The target was a peptidase S26 domain-containing protein from Robiginitomaculaceae.

Target sequence: MFEIVKVRGMSMHPTLAPGDYLILTKARSQMKNLRAGFVVVVDHPKFGIIVKRIKSRGANHIRLIGDGTTSTDSDRLGDIPLSWIKGRVRLIITPKGIRRL

Starting nanobody, numbered sequentially along the chain: QVQLQESGGGSVQAGGSLRLSCVASGSISRILSMDWYRQAPGKQRELVAGILITGSTRYGDFVKGRFTISRDNAKNTVYLQMDSLKPEDTAVYYCAAIVLGDDGSEVSYWGHGTQVTVSS

The predicted pose of the binder on its target:
Amino acid sequence: MFEIVKVRGMSMHPTLAPGDYLILTKARSQMKNLRAGFVVVVDHPKFGIIVKRIKSRGANHIRLIGDGTTSTDSDRLGDIPLSWIKGRVRLIITPKGIRRL
Amino acid sequence: QVQLQESGGGSVQAGGSLRLSCVASGSISRILSMDWYRQAPGKQRELVAGILITGSTRYGDFVKGRFTISRDNAKNTVYLQMDSLKPEDTAVYYCAAIVLGDDGSEVSYWGHGTQVTVSS
Repeated sequence: MFEIVKVRGMSMHPTLAPGDYLILTKARSQMKNLRAGFVVVVDHPKFGIIVKRIKSRGANHIRLIGDGTTSTDSDRLGDIPLSWIKGRVRLIITPKGIRRL
Repeated sequence: QVQLQESGGGSVQAGGSLRLSCVASGSISRILSMDWYRQAPGKQRELVAGILITGSTRYGDFVKGRFTISRDNAKNTVYLQMDSLKPEDTAVYYCAAIVLGDDGSEVSYWGHGTQVTVSS
């Protein structure tokens, strides 16, 4: 199945804008092959639902970065366990249609 | 897999109205958008209208308020109400579905089309 998540912030500008809807998929092959450059949604225990780009991946974690921020945001979030990842985003819905990431 | 069946095409005088229907079947839970396209002889296929899973609608510029797309989720059917028809609206009208693939990409499915003919 899939979920739709609304973009609310500017951390992924200009790739994503507030009011865009993210198509969130969790297919096993996509989660297994997560790598730098992919856009993911994380259910963070402290900060809630966040959307970011993968900066790097280790064996059991990822590090995140926003498209509209410097590398210092990845340091503030630290290592993100893979278990917190809700899914990968490849498609978004805008008022004008469906856009690929 | 998604199957699409158009109906409601036919002949009408200029100024008249037609209502097209498109029924979707198969793996319909993953449909992200249902769209109408048209193609007249010698012309490129062009977007007429679309309705997204969010409920947002879009229209080709030539529509200028004459057509309305709507959806009945209980029947898995999308309608195109075409009013104030002109001879230049004569074309084959196709239903298309944009479907979410298992890998998170998109896949398009197309109906066979229904002819609309508008006489002056």

All structures and binding effects here were computed with a model rather than measured.

The first mutant had asparagine in place of Glu106, a CDR3 residue that lay against the target's Leu91 and formed a salt bridge with its Arg100. According to the prediction, this made the binder far better at holding the target. Asn106 kept the Leu91 contact and hydrogen-bonded to Arg100 instead. Burying a charge beside a leucine may have cost more than the salt bridge repaid. This mutant became the template, the best design so far and the base for further mutations.

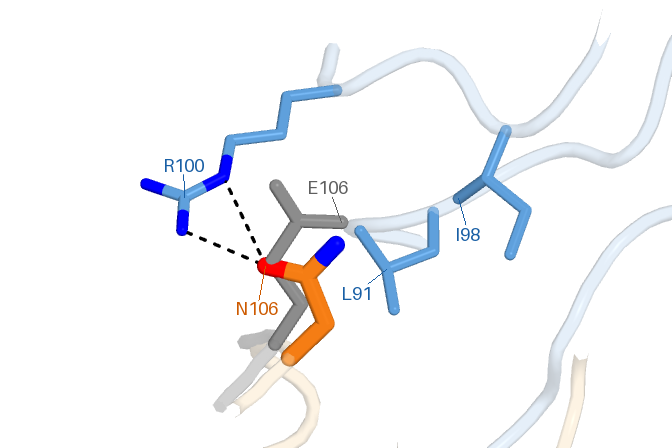
Asparagine in place of Glu106 near target Leu91, Ile98 and Arg100, with the old side chain gray, the new one orange and target residues blue. Here and below, any dashes link polar atoms that lie close in one sampled model; the text goes by what most predictions agree on, which may be fewer bonds.

Next came alanine in place of Ser29 in CDR1, with arginines in place of Leu52 and Thr54 in CDR2. Ser29 had grazed the target's Phe2, Leu52 had rested on its Ile93, Gly97 and Ile98, and Thr54 on its Tyr21 and Ile93. Computationally, this binder bound far less favorably than the template, and no reliable pose emerged. Two long, charged side chains probably suited that nonpolar patch poorly, though no single mutation could be blamed.

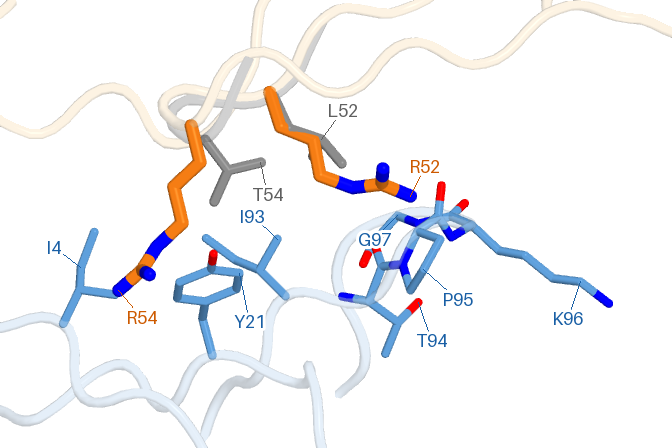
Arginines in place of Leu52 and Thr54, laid onto the earlier pose near target Tyr21, Ile93 and Gly97.

Another mutant put tyrosine in place of CDR1's Arg30, which had leaned on the target's Phe2. Carrying it, the binder was predicted to bind worse than the template. Tyr30 only brushed Phe2, and the binder's Leu32, Ile53 and Leu100 lost contact with target Phe2, Ile4 and Thr25, respectively. The rigid ring may have fitted less easily than a flexible arginine, unsettling its neighbors.

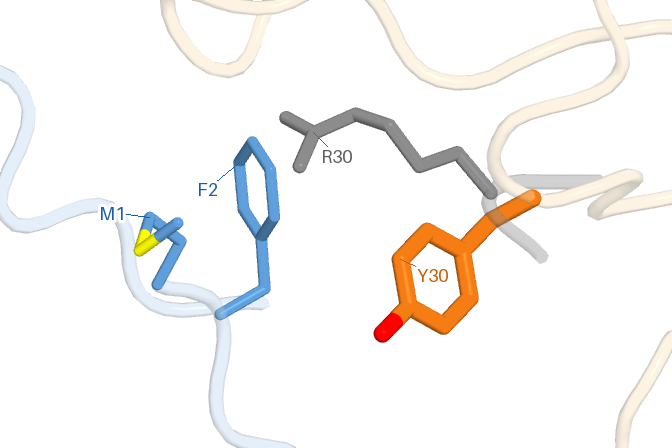
Tyrosine in place of Arg30, beside target Met1 and Phe2.

Methionine in place of Leu32 was then combined with lysine in place of Ser33 and asparagine in place of Asp102. Leu32 had packed against the target's Phe2 and Ile98, while Ser33 just reached target Ile98 and Asp102 skimmed target Ala27 and Gln30. This form performed far worse than the template in the model, which could not place it with confidence. Reshaping the leucine or adding a charge beside it could have disturbed the hydrophobic packing, but the three effects could not be separated.

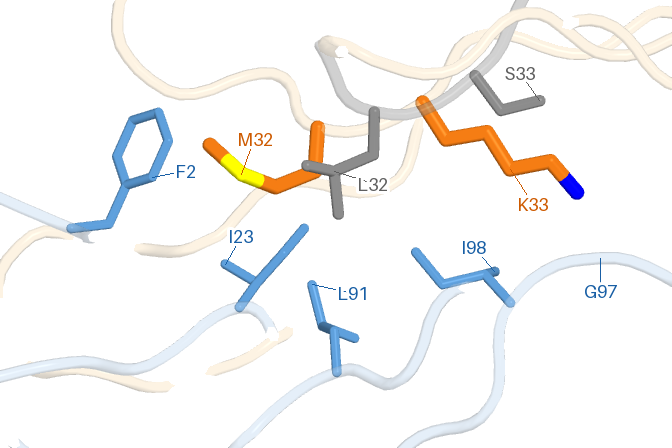
Methionine in place of Leu32 and lysine in place of Ser33, near target Phe2, Ile23 and Ile98.

In CDR3, phenylalanine went in place of Leu100, which had sat against the target's Phe2, Ile23 and Thr25. The prediction was that this made the binder worse at holding the target. Phe100 kept those contacts and also reached target Leu24 and Leu91, but the binder's Asp103 lost its salt bridge to target Arg90. The larger ring may have displaced the loop, so touching more of the target did not mean fitting it better.

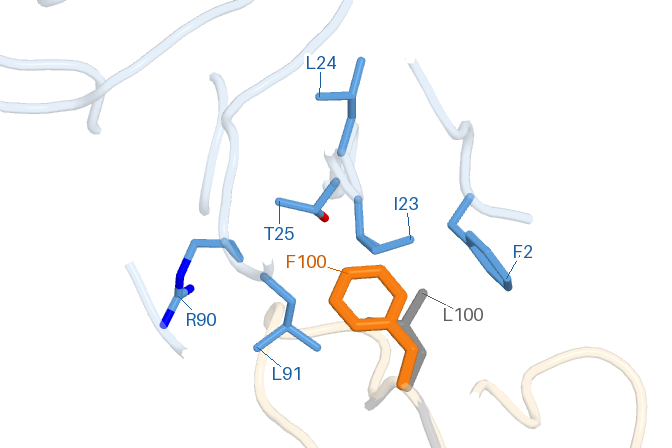
Phenylalanine in place of Leu100, among target Phe2, Ile23, Leu24, Thr25 and Leu91.

Asparagine in place of Leu32 changed only the CDR1 residue that met the target's Phe2 and Ile98. Computationally, the mutant bound much less favorably than the template and had no trustworthy pose. Asparagine is close to leucine in size, so polarity was the likely problem: its amide needs hydrogen-bond partners, which those greasy side chains cannot supply.

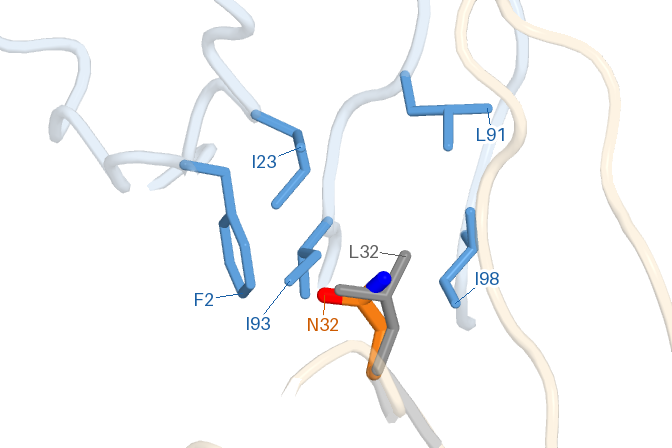
Asparagine in place of Leu32, laid onto the earlier pose near target Phe2, Ile23 and Ile98.

Aspartate was tried in place of Asn106, which had touched the target's Leu91 and hydrogen-bonded to its Arg100. With this mutation, the binder was expected to bind worse than the template. Asp106 stayed on Leu91 and restored a salt bridge to Arg100, but the binder's Leu100 left target Thr25, and its Asp103 lost a backbone hydrogen bond to target Gln30. Both acids had now fared worse than asparagine, suggesting that negative charge was unwelcome here despite the nearby arginine.

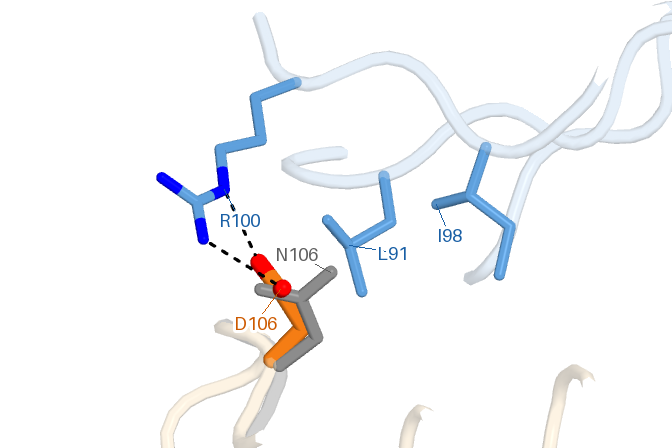
Aspartate in place of Asn106, near target Leu91, Ile98 and Arg100.

Glycine in place of Ser29 removed a CDR1 side chain at a position that scarcely met the target's Phe2. Against the target, this form was predicted to perform on a par with the template, which was retained. Gly29 made the same glancing contact, so the serine side chain probably contributed little.

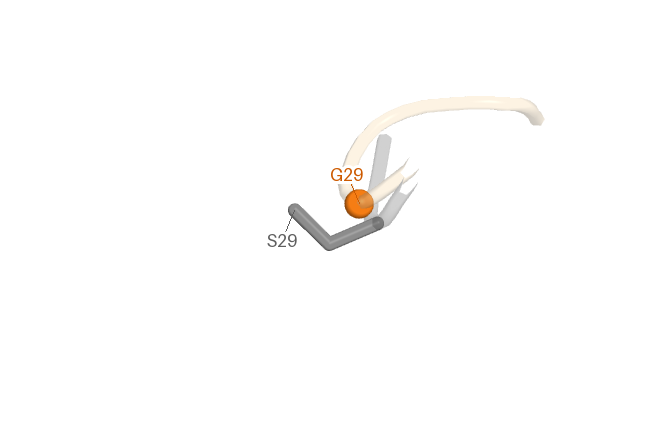
Glycine in place of Ser29, with no target residue close enough to be drawn.

The next mutant had aspartate in place of Leu100, the binder residue nestled against target Phe2, Ile23 and Thr25. According to the prediction, it was far worse at holding the target. No dependable pose was found. A short acid would both give up the leucine's packing and press a charge against a largely nonpolar surface, which probably explained the loss.

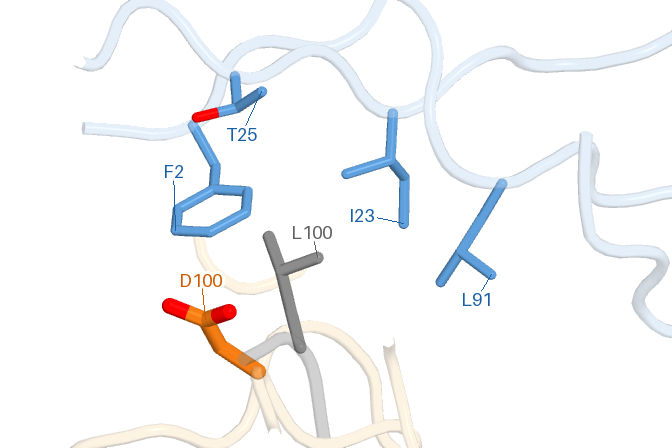
Aspartate in place of Leu100, near target Phe2, Ile23, Thr25 and Leu91.

Three CDR3 mutations came together: glutamates in place of Asp102 and Asp103, and alanine in place of Asn106. Asp102 had skimmed the target's Ala27 and Gln30. Asp103 had made backbone hydrogen bonds to target Gln30 and Arg90, plus a salt bridge to the latter, and Asn106 had contacted target Leu91 and Arg100. Computationally, this binder bound more favorably than the template, and replaced it. Glu102 merely grazed Ala27. Glu103 kept the backbone bonds and traded the salt bridge for a hydrogen bond to target Ser29, while Ala106 touched only Leu91. Glutamate's longer reach or alanine's small nonpolar side chain could have helped, but this mutant alone could not say which.

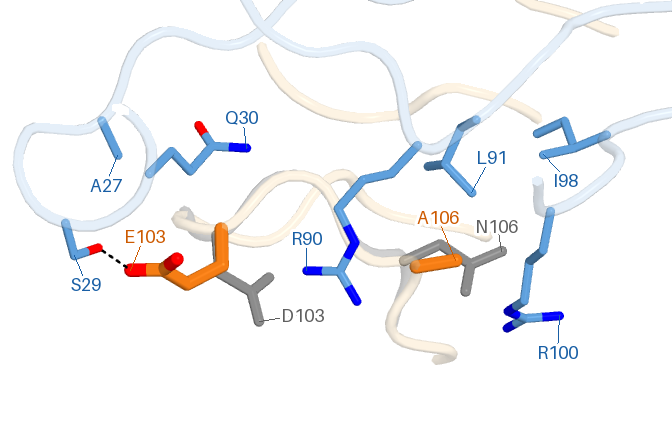
Glutamate in place of Asp103 and alanine in place of Asn106, near target Ser29, Gln30, Arg90 and Leu91.

Lysine in place of Leu52 was then joined by aspartate in place of Glu103 and leucine in place of Ala106. On the target, Leu52 had covered Ile93, Gly97 and Ile98, Glu103 had bonded to Ser29, Gln30 and Arg90, and Ala106 had touched Leu91. Carrying all three, the binder was predicted to bind far worse than the template, with no convincing pose. Earlier templates had tolerated Asp103, so a charge on the hydrophobic patch or extra bulk at 106 seemed likelier causes.

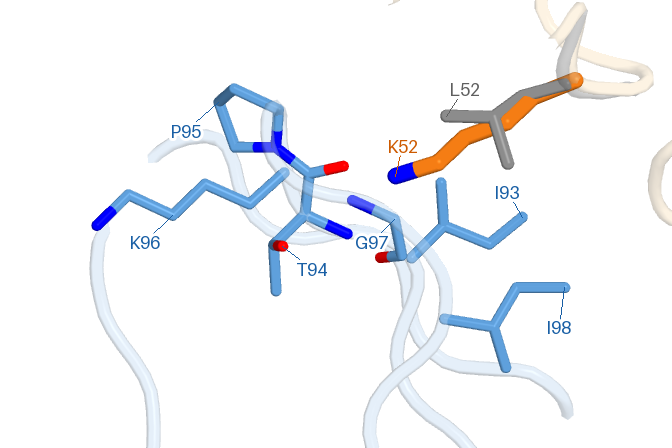
Lysine in place of Leu52, laid onto the earlier pose near target Ile93, Gly97 and Ile98.

Asparagine in place of Ala106 reversed a single mutation, at the residue resting on the target's Leu91. This form performed worse than the template in the calculation, even though Asn106 kept that contact and regained the hydrogen bond to target Arg100. Alanine therefore had a predicted benefit of its own. A small nonpolar group apparently suited the spot better than a polar partner for the arginine.

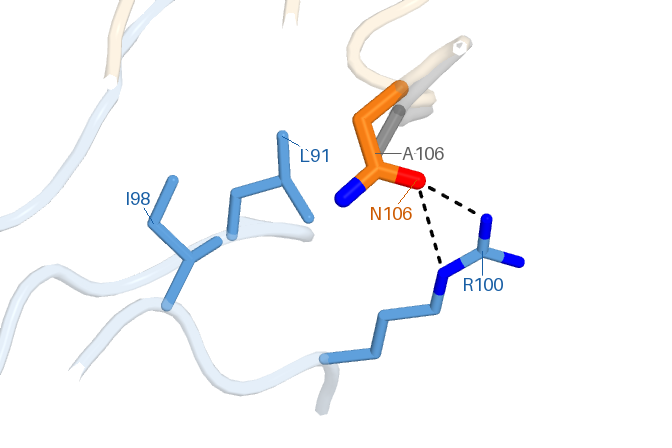
Asparagine in place of Ala106, near target Leu91, Ile98 and Arg100.

Lysine in place of Leu100 again altered the binder's contact with target Phe2, Ile23 and Thr25. The model predicted that it made the binder worse at holding the target. Lys100 kept only Ile23 and added a hydrogen bond to the backbone of target Leu24, while the binder's Glu103 exchanged its backbone bond to target Gln30 for another hydrogen bond to that residue. Lysine's long hydrocarbon stem may have preserved some packing that aspartate could not, without matching leucine's fit.

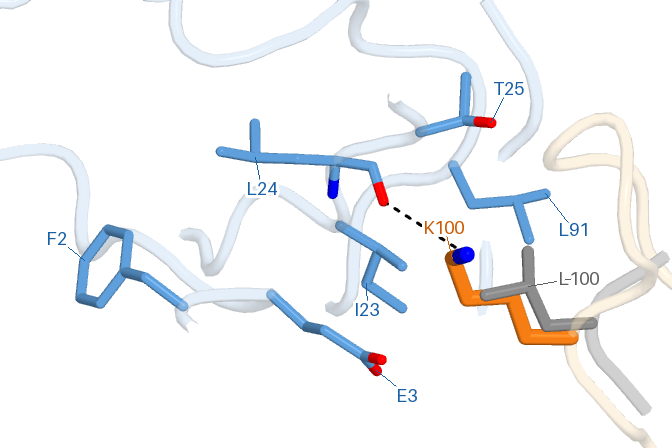
Lysine in place of Leu100, near target Phe2, Ile23, Leu24 and Thr25.

In CDR2, phenylalanine went in place of Leu52, which had lain across the target's Ile93, Gly97 and Ile98. Computationally, this mutant bound more favorably than the template and took over that role. Phe52 touched the same residues, although the binder's Thr54 lost contact with Ile93. The flat ring plausibly covered the patch more fully, using room left by the glycine's lack of a side chain.

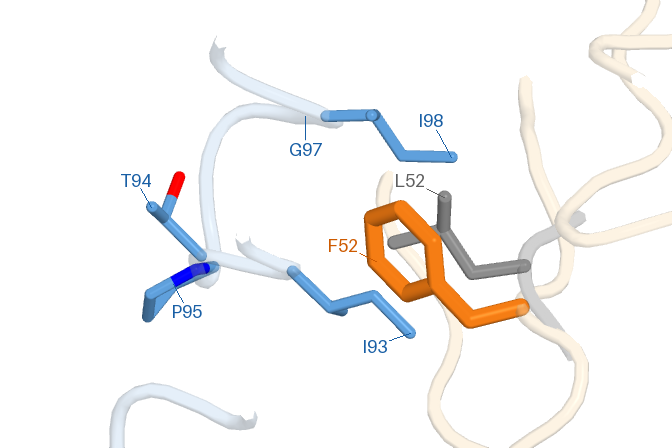
Phenylalanine in place of Leu52, near target Ile93, Gly97 and Ile98.

Tryptophan in place of Phe52 enlarged the ring lying on those same three target residues. Carrying it, the binder was expected to bind far worse than the template. Trp52 kept its partners and the binder's Arg30 gained contact with target Phe2. However, the binder's Leu32 came off target Ile98, and its Arg58 lost both its packing on target Lys96 and its hydrogen bond to that residue's backbone. The double ring was probably too big to let its neighbors stay seated.

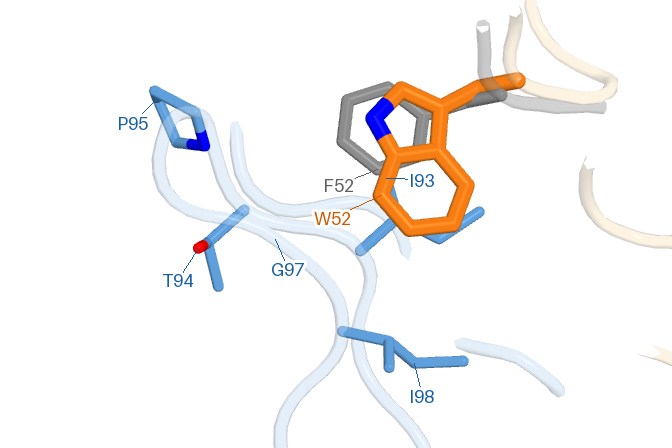
Tryptophan in place of Phe52, near target Ile93, Gly97 and Ile98.

Another mutant combined threonine in place of Ser29, lysine in place of Ile53 and serine in place of Ala106. Ser29 had brushed the target's Phe2, Ile53 had packed on its Phe2 and Ile4, and Ala106 on its Leu91. This form was predicted to perform far worse than the template, and its pose was uncertain. Lysine against two hydrophobic residues was the natural suspect, though it was never tested alone.

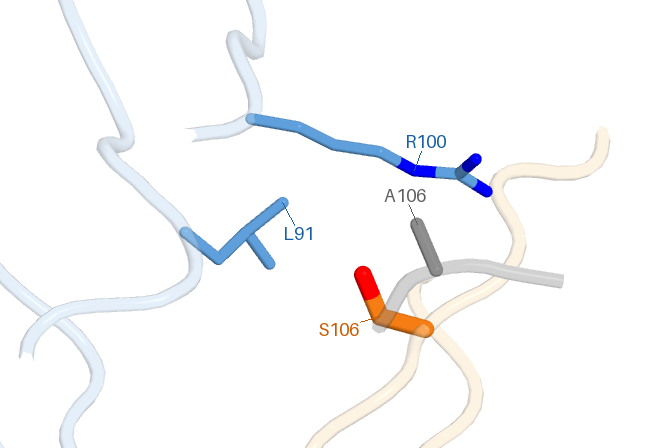
Serine in place of Ala106, near target Leu91 and Arg100.

Tryptophan in place of Ile53 changed the CDR2 residue touching the target's Phe2 and Ile4. According to the prediction, it made the binder far worse at holding the target. The pose shifted, with Trp53 meeting target Phe2, Glu3 and Ile23. The binder's Leu47 picked up target Pro95, and its Phe52 target Ile4 and Tyr21, but its Leu32 lost target Phe2, Ile23 and Ile98. The bulky ring seemed to have levered CDR1 off its hydrophobic seat.

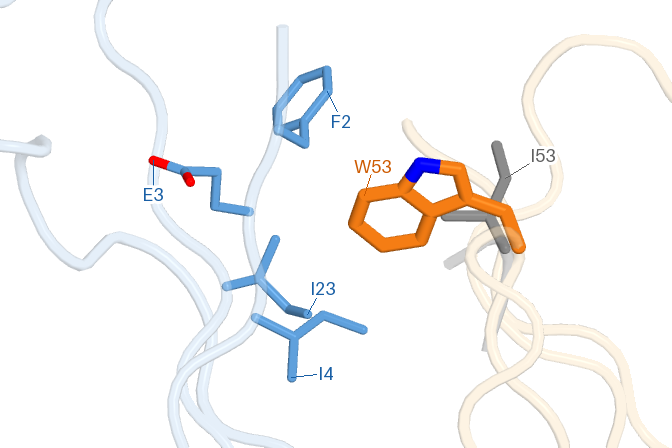
Tryptophan in place of Ile53 near target Phe2, Glu3, Ile4 and Ile23, with the old binder laid onto the new pose.

The best design overall carried Phe52, Glu102, Glu103 and Ala106. It had a confidently modelled interface and was predicted to bind far better than the starting nanobody.

Final sequence: QVQLQESGGGSVQAGGSLRLSCVASGSISRILSMDWYRQAPGKQRELVAGIFITGSTRYGDFVKGRFTISRDNAKNTVYLQMDSLKPEDTAVYYCAAIVLGEEGSAVSYWGHGTQVTVSS

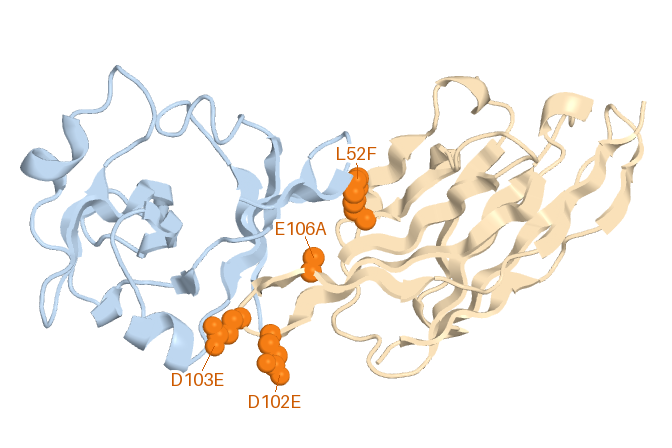
The final complex, with the target pale blue, the binder pale orange and side chains that differ from the start shown as orange spheres.

For this target, the predictions favored closely fitting hydrophobic side chains at the center of the interface. On the binder, that meant Leu32 against target Phe2, Ile23 and Ile98; Phe52 over target Ile93, Gly97 and Ile98; Ile53 against target Phe2 and Ile4; and Leu100 against target Phe2, Ile23 and Thr25. Position 106 did best with a small nonpolar alanine beside target Leu91. Around this core, the binder's Thr54 and Ile98 rested on target Tyr21 and Ile98, its Arg58 hydrogen-bonded to the backbone of target Lys96, and its Glu103 to target Ser29, Gln30 and Arg90, though none of these four was mutated alone.

The predictions argued against polar or charged residues in the core, acids at binder position 106, tyrosine at 30, and oversized rings such as tryptophan at 52 or 53 and phenylalanine at 100. An added contact or salt bridge was a poor bargain when neighboring residues lost their hold.